Tuning an antibody Fv against a DsrE family protein

The surface that this antibody covers on its target, a DsrE family protein, is a patchwork of helix, strand and loop, where acidic side chains lie among small polar ones and exposed backbone. Every structure and outcome here is a computed view of that interface, not a laboratory measurement.

Target sequence: MSGTADSDVDSLGIVLETADPERAWNAFRLGITALEDGKDVSVFLLGEGVEAEEITDHDEFDVRARMEAFDEAGGQLLACGTCLEIRNSEGSDVCPVSTMSDLLDVVTTSDRVLTIG

Starting antibody: VH: DVQLQESGPSLVKPSQTLSLTCSVTGDSVEYHAWSWIRKFPGNRLEYMGYVSEDGFTYYNPSLKSRISITRDTSKNQYYLDLNSVTTEDTATYYCANYNGSYWGQGTLVTVSA VL: DIVLTQSPATLSVTPGNSVSLSCRASQSVNNRLHWYQQKSHESPRLLIKYAKTLLSGIPSRFSGSGSGTDFTLSINSVETEDFGMYFCQQSYQHPFTFGGGTKLEIK

Predicted complex (target, then binder):
């Protein structure tokens, strides 16, 4: 059925809710691939997902390196402010603190949204 | 139909605290995020900060020690307090929703001895 | 802080002609770049969000383009009510910042 659809997906929103190393790593891998395909990509870190930037010690799934590559490729990273505060974290330049209004904007303005939990 | 209205003094003396109220109608302050923005003479806009849906606040680092944004969900209002003002704080102050689609009319606050 | 540089500072135009206003960011803001109009004695009015999305009620002669660091607001066939200040604003990174503005005035 490919080639019969008239619509294009120009933007992708990813809501990452897990700190599982492989799942977080793949979320950013998908994000980078989408950016390289010319799409706009936003990743919103929610719940345990705000811990993803601290995954640096995993031999196979260096999530922090993928996050930095995603940012360098022009991806937007956002992190739930309340979720960070509960975990005594302030966010970072790569993943700035954001609100539920930011999440709503990601969800309502992206052509496709998926969650990785 | 969302409407925002700023209220407060138009003249404040140096070293005092500037206190403004934003009254919101047509939506609930509790379930949205709300901002304060100011415009200086000469058309320079500064984003001052916001209060989130959960009461979390973010303040522009240039104002962090002097600014407080609070809300009263029972009155459907949110507030700006700016401490220790100087003449450099003379500006038109706007309340707005976080996304910038609704703005108050703005209130000019002059800081003068 | 992300600096937004708008150019030109002033743009003089005869009604009926088309114009383009530039906003350049000091680092990528992805598509989180928004355009406001502010006429004398009025509040800012959001025209375009996310670089390209025209808000409801804004005339179709307005359009936005760009991503990353370089953004353009275009006005086809400028009308007399379009004169005023135009600001870009980024919501990508705290603190959110505004450009210095472009004044659109009658030639």
């Amino acid at each position: 059925m490919s080639g019969t659809a008239d619509s294009d997906v120009d933007s992708l929103g990813i809501v990452l809710e897990t700190a599982d190393p492989e799942r977080a790593w793949n979320a950013f891998r998908l994000g980078i691939t989408a950016l390289e395909d010319g799409k706009d990509v936003s990743v919103f870190l929610l719940g345990e997902g705000v811990e993803a930037e601290e995954i640096t010690d995993h031999d196979e799934f260096d999530v922090r390196a993928r996050m930095e590559a995603f940012d360098e490729a022009g991806g937007q990273l956002l992190a739930c402010g309340t979720c960070l505060e509960i975990r005594n974290s302030e966010g970072s330049d790569v993943c700035p603190v954001s609100t539920m209004s930011d999440l709503l904007d990601v969800v309502t303005t992206s052509d496709r949204v998926l969650t990785i939990g | 139909d969302v409407q925002l209205q700023e209220s407060g003094p138009s003249l404040v003396k140096p070293s005092q605290t500037l206190s403004l109220t934003c009254s919101v109608t047509g939506d609930s302050v509790e379930y949205h995020a709300w901002s304060w923005i100011r415009k200086f003479p000469g058309n320079r806009l500064e984003y001052m900060g916001y209060v989130s849906e959960d009461g979390f606040t973010y303040y522009n680092p240039s104002l962090k020690s002097r600014i407080s944004i609070t809300r009263d969900t029972s009155k459907n209002q949110y507030y700006l307090d700016l401490n220790s003002v100087t003449t450099e704080d003379t500006a038109t102050y706007y309340c707005a929703n976080y996304n910038g689609s609704y703005w108050g009319q703005g209130t000019l606050v002059t800081v003068s001895a | 802080d992300i600096v937004l540089t708008q150019s030109p500072a002033t743009l003089s135009v005869t009604p009926g002609n088309s114009v383009s206003l530039s906003c350049r960011a000091s680092q990528s803001v992805n598509n989180r770049l928004h355009w406001y109009q502010q006429k004398s004695h009025e509040s800012p009015r959001l025209l375009i969000k996310y670089a390209k999305t025209l808000l409801s009620g804004i005339p179709s002669r307005f359009s936005g383009s760009g991503s990353g660091t370089d953004f353009t607001l275009s006005i086809n066939s400028v009308e007399t009510e379009d004169f005023g200040m135009y600001f870009c604003q980024q919501s990508y990174q705290h603190p959110f910042t505004f450009g210095g503005g472009t004044k659109l005035e009658i030639k």

Numbering runs sequentially along each chain and follows no antibody scheme. At the start, the heavy chain covers target Thr82, Glu85 and much of the stretch from Val97 to Asp102, while the light chain reaches Ser42, Asp71, Gln76 and Asp105. Each mutant is made from, and compared with, the best design so far, called the parent.

The first mutant carries heavy-chain Y98N and N99H in CDR-H3. Tyr98 rests against target Thr99, Ser101 and Asp102 and hydrogen-bonds to Asp102, while Asn99 only grazes Ser101 and Asp105. With these swaps, the binder is expected to bind less tightly, so the parent stays. No reliable pose emerges. Losing the broad tyrosine ring is a plausible cause, though the two swaps cannot be separated.

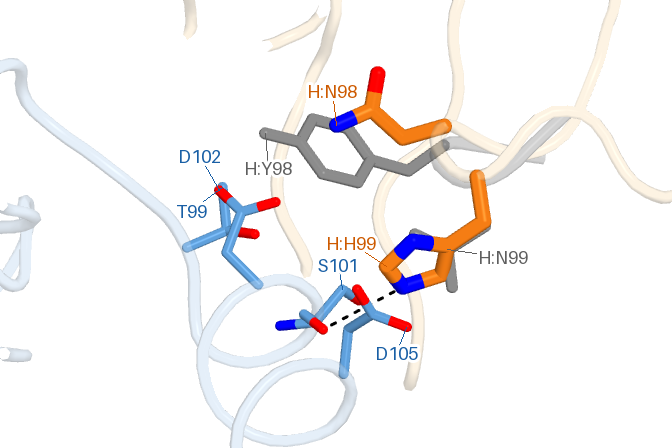
Heavy-chain Y98N and N99H beside target Thr99, Ser101, Asp102 and Asp105, with old side chains gray, new ones orange and target residues blue. Only one of the repeated predictions is pictured each time, with dashes for its possible hydrogen bonds; the text goes by what most predictions agree on, which may be fewer bonds.

Next come light-chain N30K and N31R in CDR-L1. Asn30 hydrogen-bonds to the backbone of target Gly74 and leans on Gln76, whereas Asn31 has no steady partner. The pair is predicted to strengthen the interaction, and this mutant becomes the parent. Lys30 forms a salt bridge with target Asp71 and lies along Gly74 to Gln76, while Arg31 and the unchanged light-chain Lys52 pair with target Asp40. Long, positive side chains probably reach acids that the short asparagines cannot.

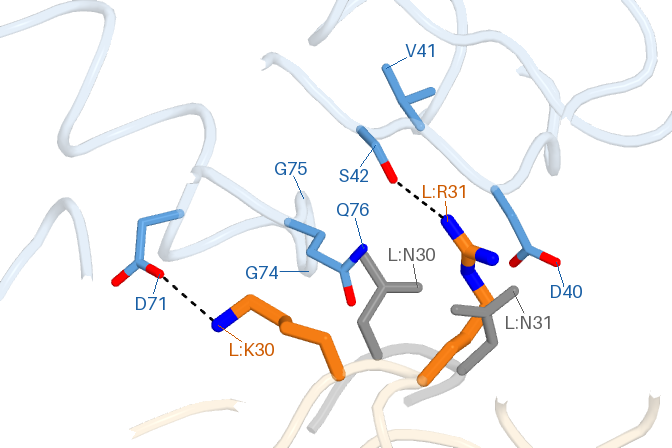
Light-chain N30K and N31R near target Asp40, Asp71, Gly74 and Gln76.

Heavy-chain Y50E replaces a CDR-H2 ring lying on target Thr99, and light-chain R31S replaces the arginine paired with Asp40. In terms of predicted binding, this is a large step backward from the parent. The antibody cannot be placed with confidence. Adding an acid and removing a base may both be costly against an acidic surface.

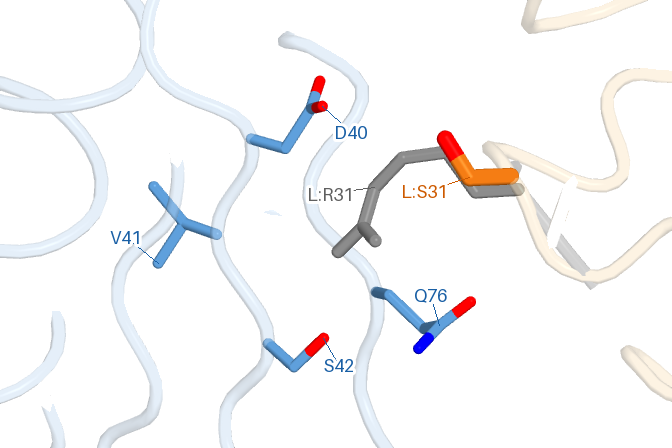
Light-chain R31S with target Asp40, Val41, Ser42 and Gln76.

Heavy-chain Y98S changes only the tyrosine that covers target Thr99, Ser101 and Asp102. By prediction, this mutant should bind far less avidly than the parent. It has no dependable pose. Serine keeps a hydroxyl but lacks the ring, which suggests that tyrosine's reach and packing surface are what matter.

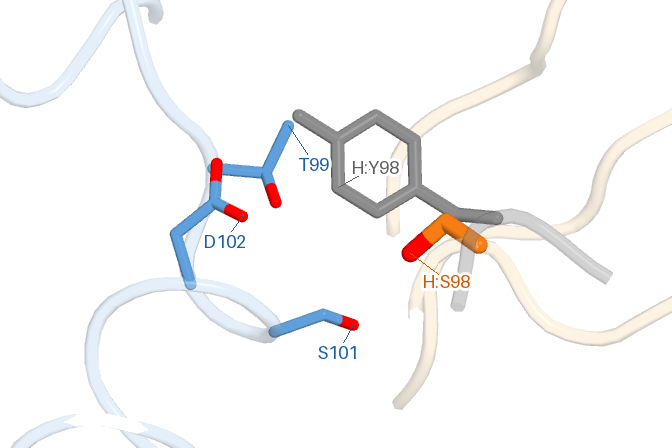
Heavy-chain Y98S beside target Thr99, Ser101 and Asp102.

Heavy-chain E53I alters a CDR-H2 glutamate that touches target Met100 and hydrogen-bonds to the Met100 and Ser101 backbone and the Ser101 side chain. With this swap, the binder is expected to bind much less tightly. Its position becomes uncertain. These target residues begin a helix, where free backbone amides welcome a carboxylate, and isoleucine presumably leaves them without a partner.

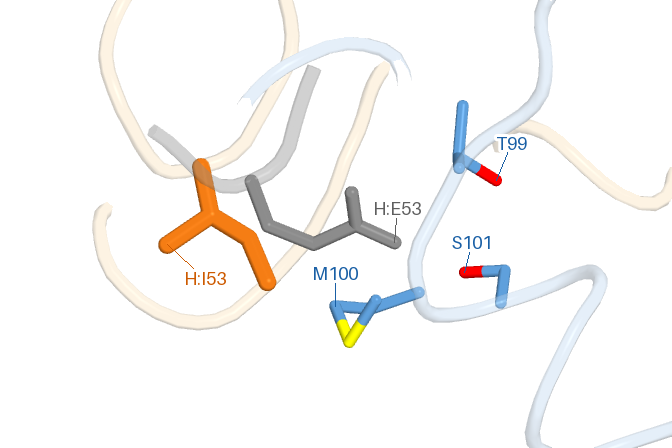
Heavy-chain E53I next to target Thr99, Met100 and Ser101.

Light-chain R32G removes a CDR-L1 side chain that, in the parent, lies against target Gln76 and Leu78 and forms a salt bridge with Asp102. The thing to know about this swap is that it leaves the predicted interaction about the same, so the parent is kept. Gly32 merely brushes Gln76, and light-chain Tyr50 loses its hydrogen bond to target Asp105. Light-chain Tyr92 now meets target Leu78, which may compensate. A residue with good contacts can still be dispensable.

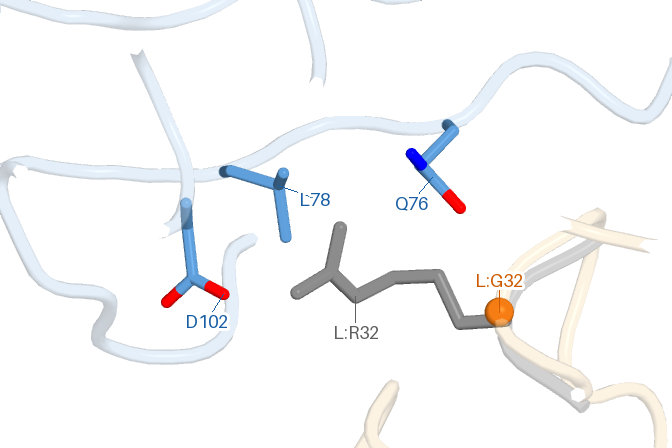
Light-chain R32G with target Gln76, Leu78 and Asp102.

The next mutant combines heavy-chain E53L with light-chain V29I, R31Q and K49T. Glu53 holds target Met100 and Ser101, Arg31 pairs with Asp40, Val29 has no lasting contact, and framework Lys49 skims Asp105 and Thr109. In terms of computed binding, the set falls far behind the parent. No clear pose is found. Another greasy residue in place of Glu53 could be reason enough, although the light-chain swaps may contribute.

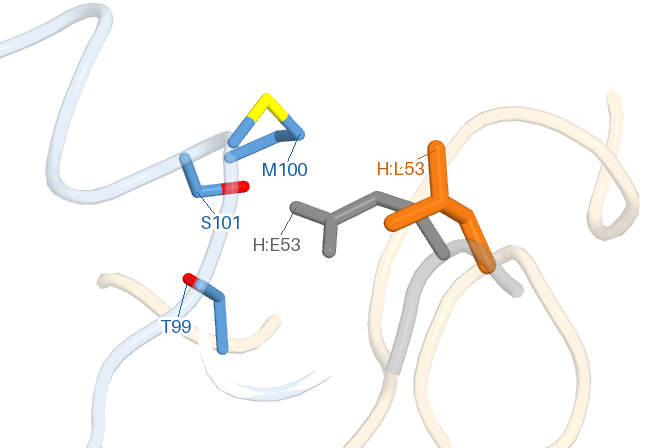
Heavy-chain E53L near target Thr99, Met100 and Ser101.

Heavy-chain Y98K comes with light-chain K49N, changing the ring over target Thr99, Ser101 and Asp102 and the lysine at the fringe of Asp105 and Thr109. This mutant is predicted to bind much less avidly than the parent. Its contacts cannot be reliably assigned. Lysine might seem a natural partner for Asp102, but charge apparently does not stand in for the ring, at least in this combination.

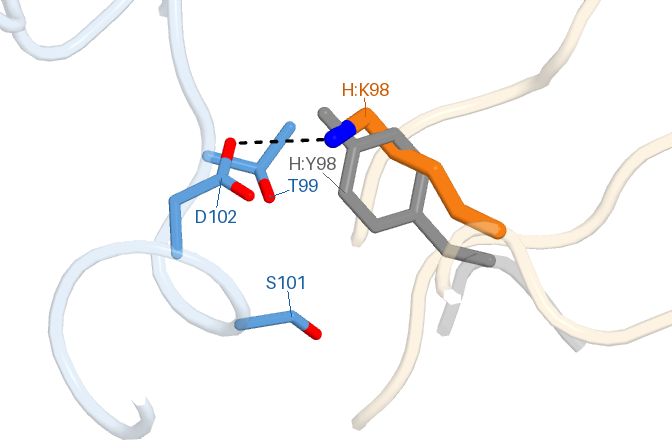
Heavy-chain Y98K beside target Thr99, Ser101 and Asp102.

Heavy-chain F56I changes a CDR-H2 ring resting on target Thr82 and Glu85, and light-chain K30Q changes the lysine paired with Asp71. With both, the binder is expected to bind less tightly. The pose shifts. Ile56 keeps the ring's partners, and Gln30 touches target Asp40 and hydrogen-bonds to the Gly74 backbone. However, the Asp71 salt bridge disappears, as does the one from light-chain Arg32 to target Asp102, and new hydrogen bonds seemingly fail to repay those losses.

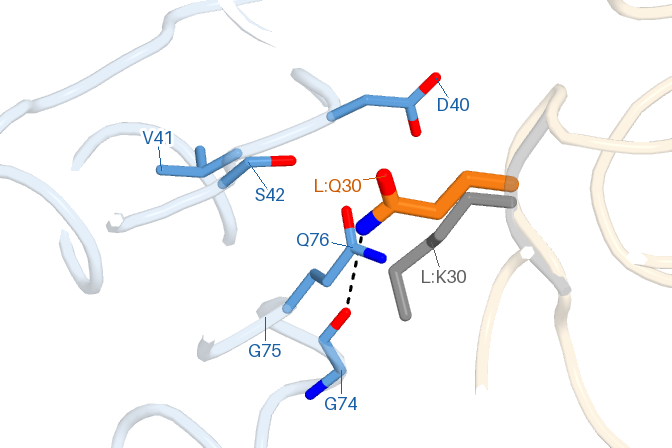
Light-chain K30Q among target Asp40, Gly74, Gly75 and Gln76.

Heavy-chain Y98V and light-chain Y92R replace two tyrosines, the first on target Thr99, Ser101 and Asp102, the second, in CDR-L3, on Pro96. For predicted binding, this is a long step back from the parent. There is no trustworthy pose to inspect. Valine is short and cannot hydrogen-bond through its side chain, so the result fits a need for Tyr98, leaving the effect of Arg92 unknown.

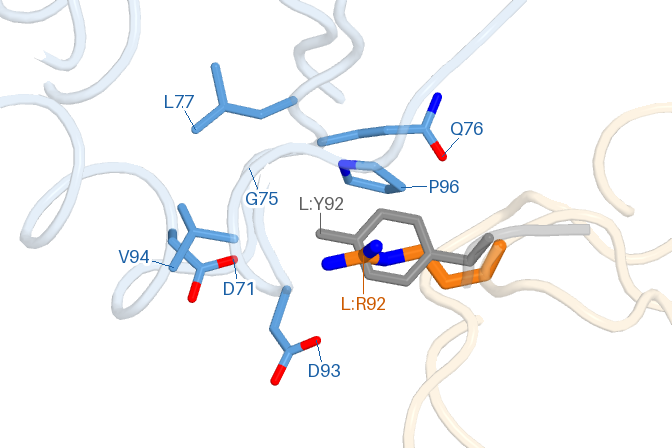
Light-chain Y92R near target Asp71, Gln76, Asp93 and Pro96.

Light-chain K30Q and R31K alter the residues paired with target Asp71 and Asp40, respectively. Together they weaken the modelled interaction. Gln30 touches Asp40 and hydrogen-bonds to the backbone of target Val41 and Gly74, but Lys31 hardly reaches Asp10 or Asp40, and light-chain Lys52 also loses its bridge to Asp40. Broken salt bridges are the likely cost: keeping a positive charge does not guarantee keeping its pairing.

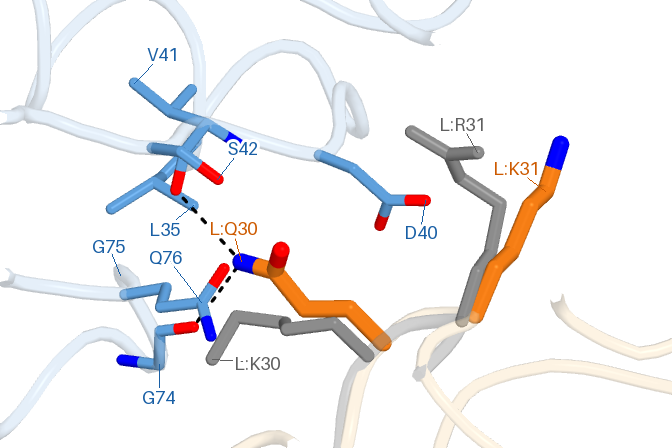
Light-chain K30Q and R31K with target Asp40, Val41, Gly74 and Gln76.

Heavy-chain N99R is joined by light-chain Y50W in CDR-L2. Asn99 scarcely meets target Ser101 and Asp105, while Tyr50 rests on Asp105 and hydrogen-bonds to it. This mutant is expected to bind more avidly than the parent, and replaces it. Arg99 lies along target Ser101 and Leu104 and forms a salt bridge with Asp105, and Trp50 spreads over Gln76, Asp105 and Val106. Light-chain Lys49 and Thr53 also settle against the target. The larger side chains probably fill space along this helix, though neither can be credited alone.

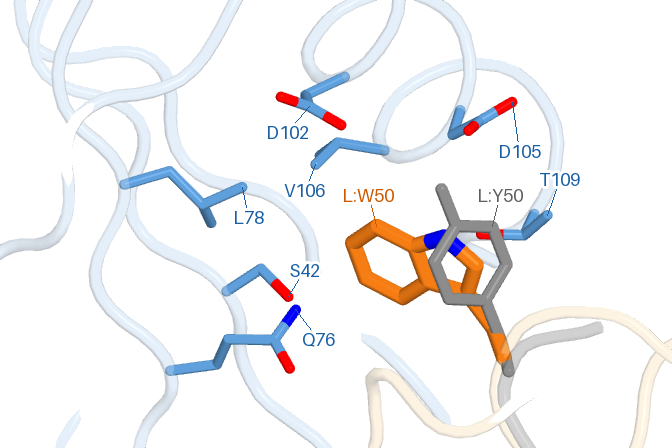
Light-chain Y50W beside target Gln76, Asp105 and Val106.

Another mutant carries heavy-chain H32W, S52N and F56L with light-chain Y92F. His32, in CDR-H1, has no steady contact, Ser52 grazes target Thr82 and Thr99, Phe56 covers Thr82 and Glu85, and Tyr92 sits on Pro96. In terms of predicted binding, the set is an improvement, and all four swaps carry forward. Trp32 reaches target Leu104 and Asn52 hydrogen-bonds to Thr82, while Leu56 and Phe92 keep the old partners. The new contacts plausibly outweigh the packing that light-chain Lys49 and Thr53 give up.

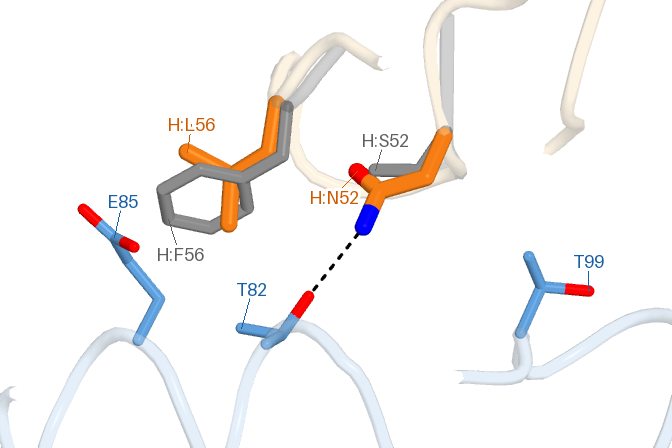
Heavy-chain F56L and S52N near target Thr82, Glu85 and Thr99.

Heavy-chain N52K replaces the asparagine that now hydrogen-bonds to target Thr82. With it, the binder is expected to bind far less tightly, so Asn52 stays. No convincing pose remains. Since both serine and asparagine fit here, the site may be too cramped for a long, charged side chain.

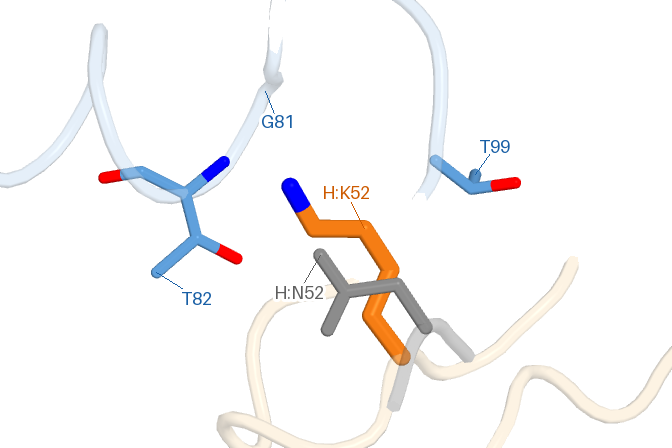
Heavy-chain N52K with target Gly81, Thr82 and Thr99.

Light-chain T53I changes a CDR-L2 threonine that only just reaches target Thr109. The thing to know about this swap is that it strengthens the predicted interaction, and it is kept. Ile53 nestles against Thr109, probably because its larger nonpolar side chain closes a gap beside that residue's methyl group.

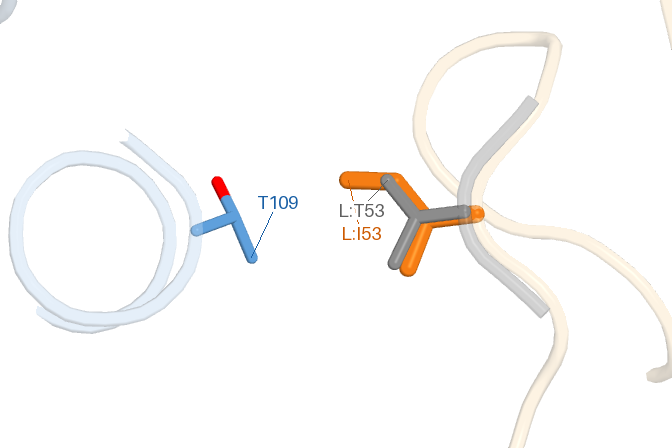
Light-chain T53I next to target Thr109.

This last mutant is the best overall, with a confidently modelled interface and predicted binding far better than at the start. It carries heavy-chain H32W, S52N, F56L and N99R, and light-chain N30K, N31R, Y50W, T53I and Y92F.

Final antibody: VH: DVQLQESGPSLVKPSQTLSLTCSVTGDSVEYWAWSWIRKFPGNRLEYMGYVNEDGLTYYNPSLKSRISITRDTSKNQYYLDLNSVTTEDTATYYCANYRGSYWGQGTLVTVSA VL: DIVLTQSPATLSVTPGNSVSLSCRASQSVKRRLHWYQQKSHESPRLLIKWAKILLSGIPSRFSGSGSGTDFTLSINSVETEDFGMYFCQQSFQHPFTFGGGTKLEIK

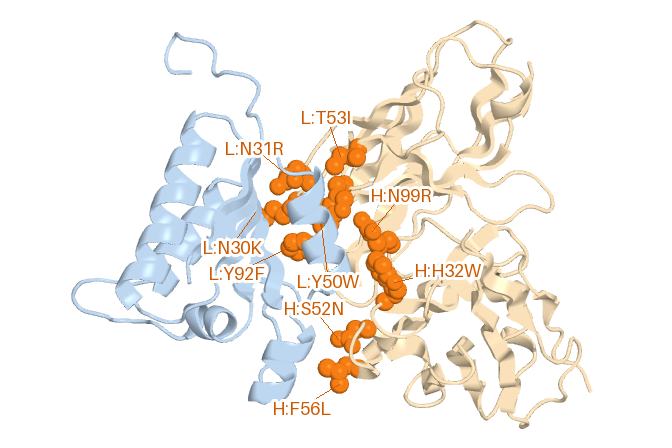
The whole final complex, with the target pale blue, the binder pale orange and side chains that differ from the start as orange spheres.

The predictions favor a binder anchored on target Thr99 to Asp102 by heavy-chain Tyr98, with its ring and hydroxyl, and heavy-chain Glu53, with its carboxylate at the helix start. Around that core they favor long, positive side chains facing acids: light-chain Lys30 at target Asp71, light-chain Arg31 and Lys52 around Asp40, and heavy-chain Arg99 at Asp105. Nonpolar bulk suits the helix from target Leu104 to Thr109, as supplied by heavy-chain Trp32 and light-chain Trp50 and Ile53, and a compact polar residue suits heavy-chain position 52. Of the adopted swaps, only T53I is tested alone.

The changes to avoid, by the same predictions, are removing the ring at heavy-chain 98, making heavy-chain 53 hydrophobic and putting lysine at heavy-chain 52. Combined swaps also argue, less directly, against an acid at heavy-chain 50 and against giving up light-chain Lys30 or Arg31.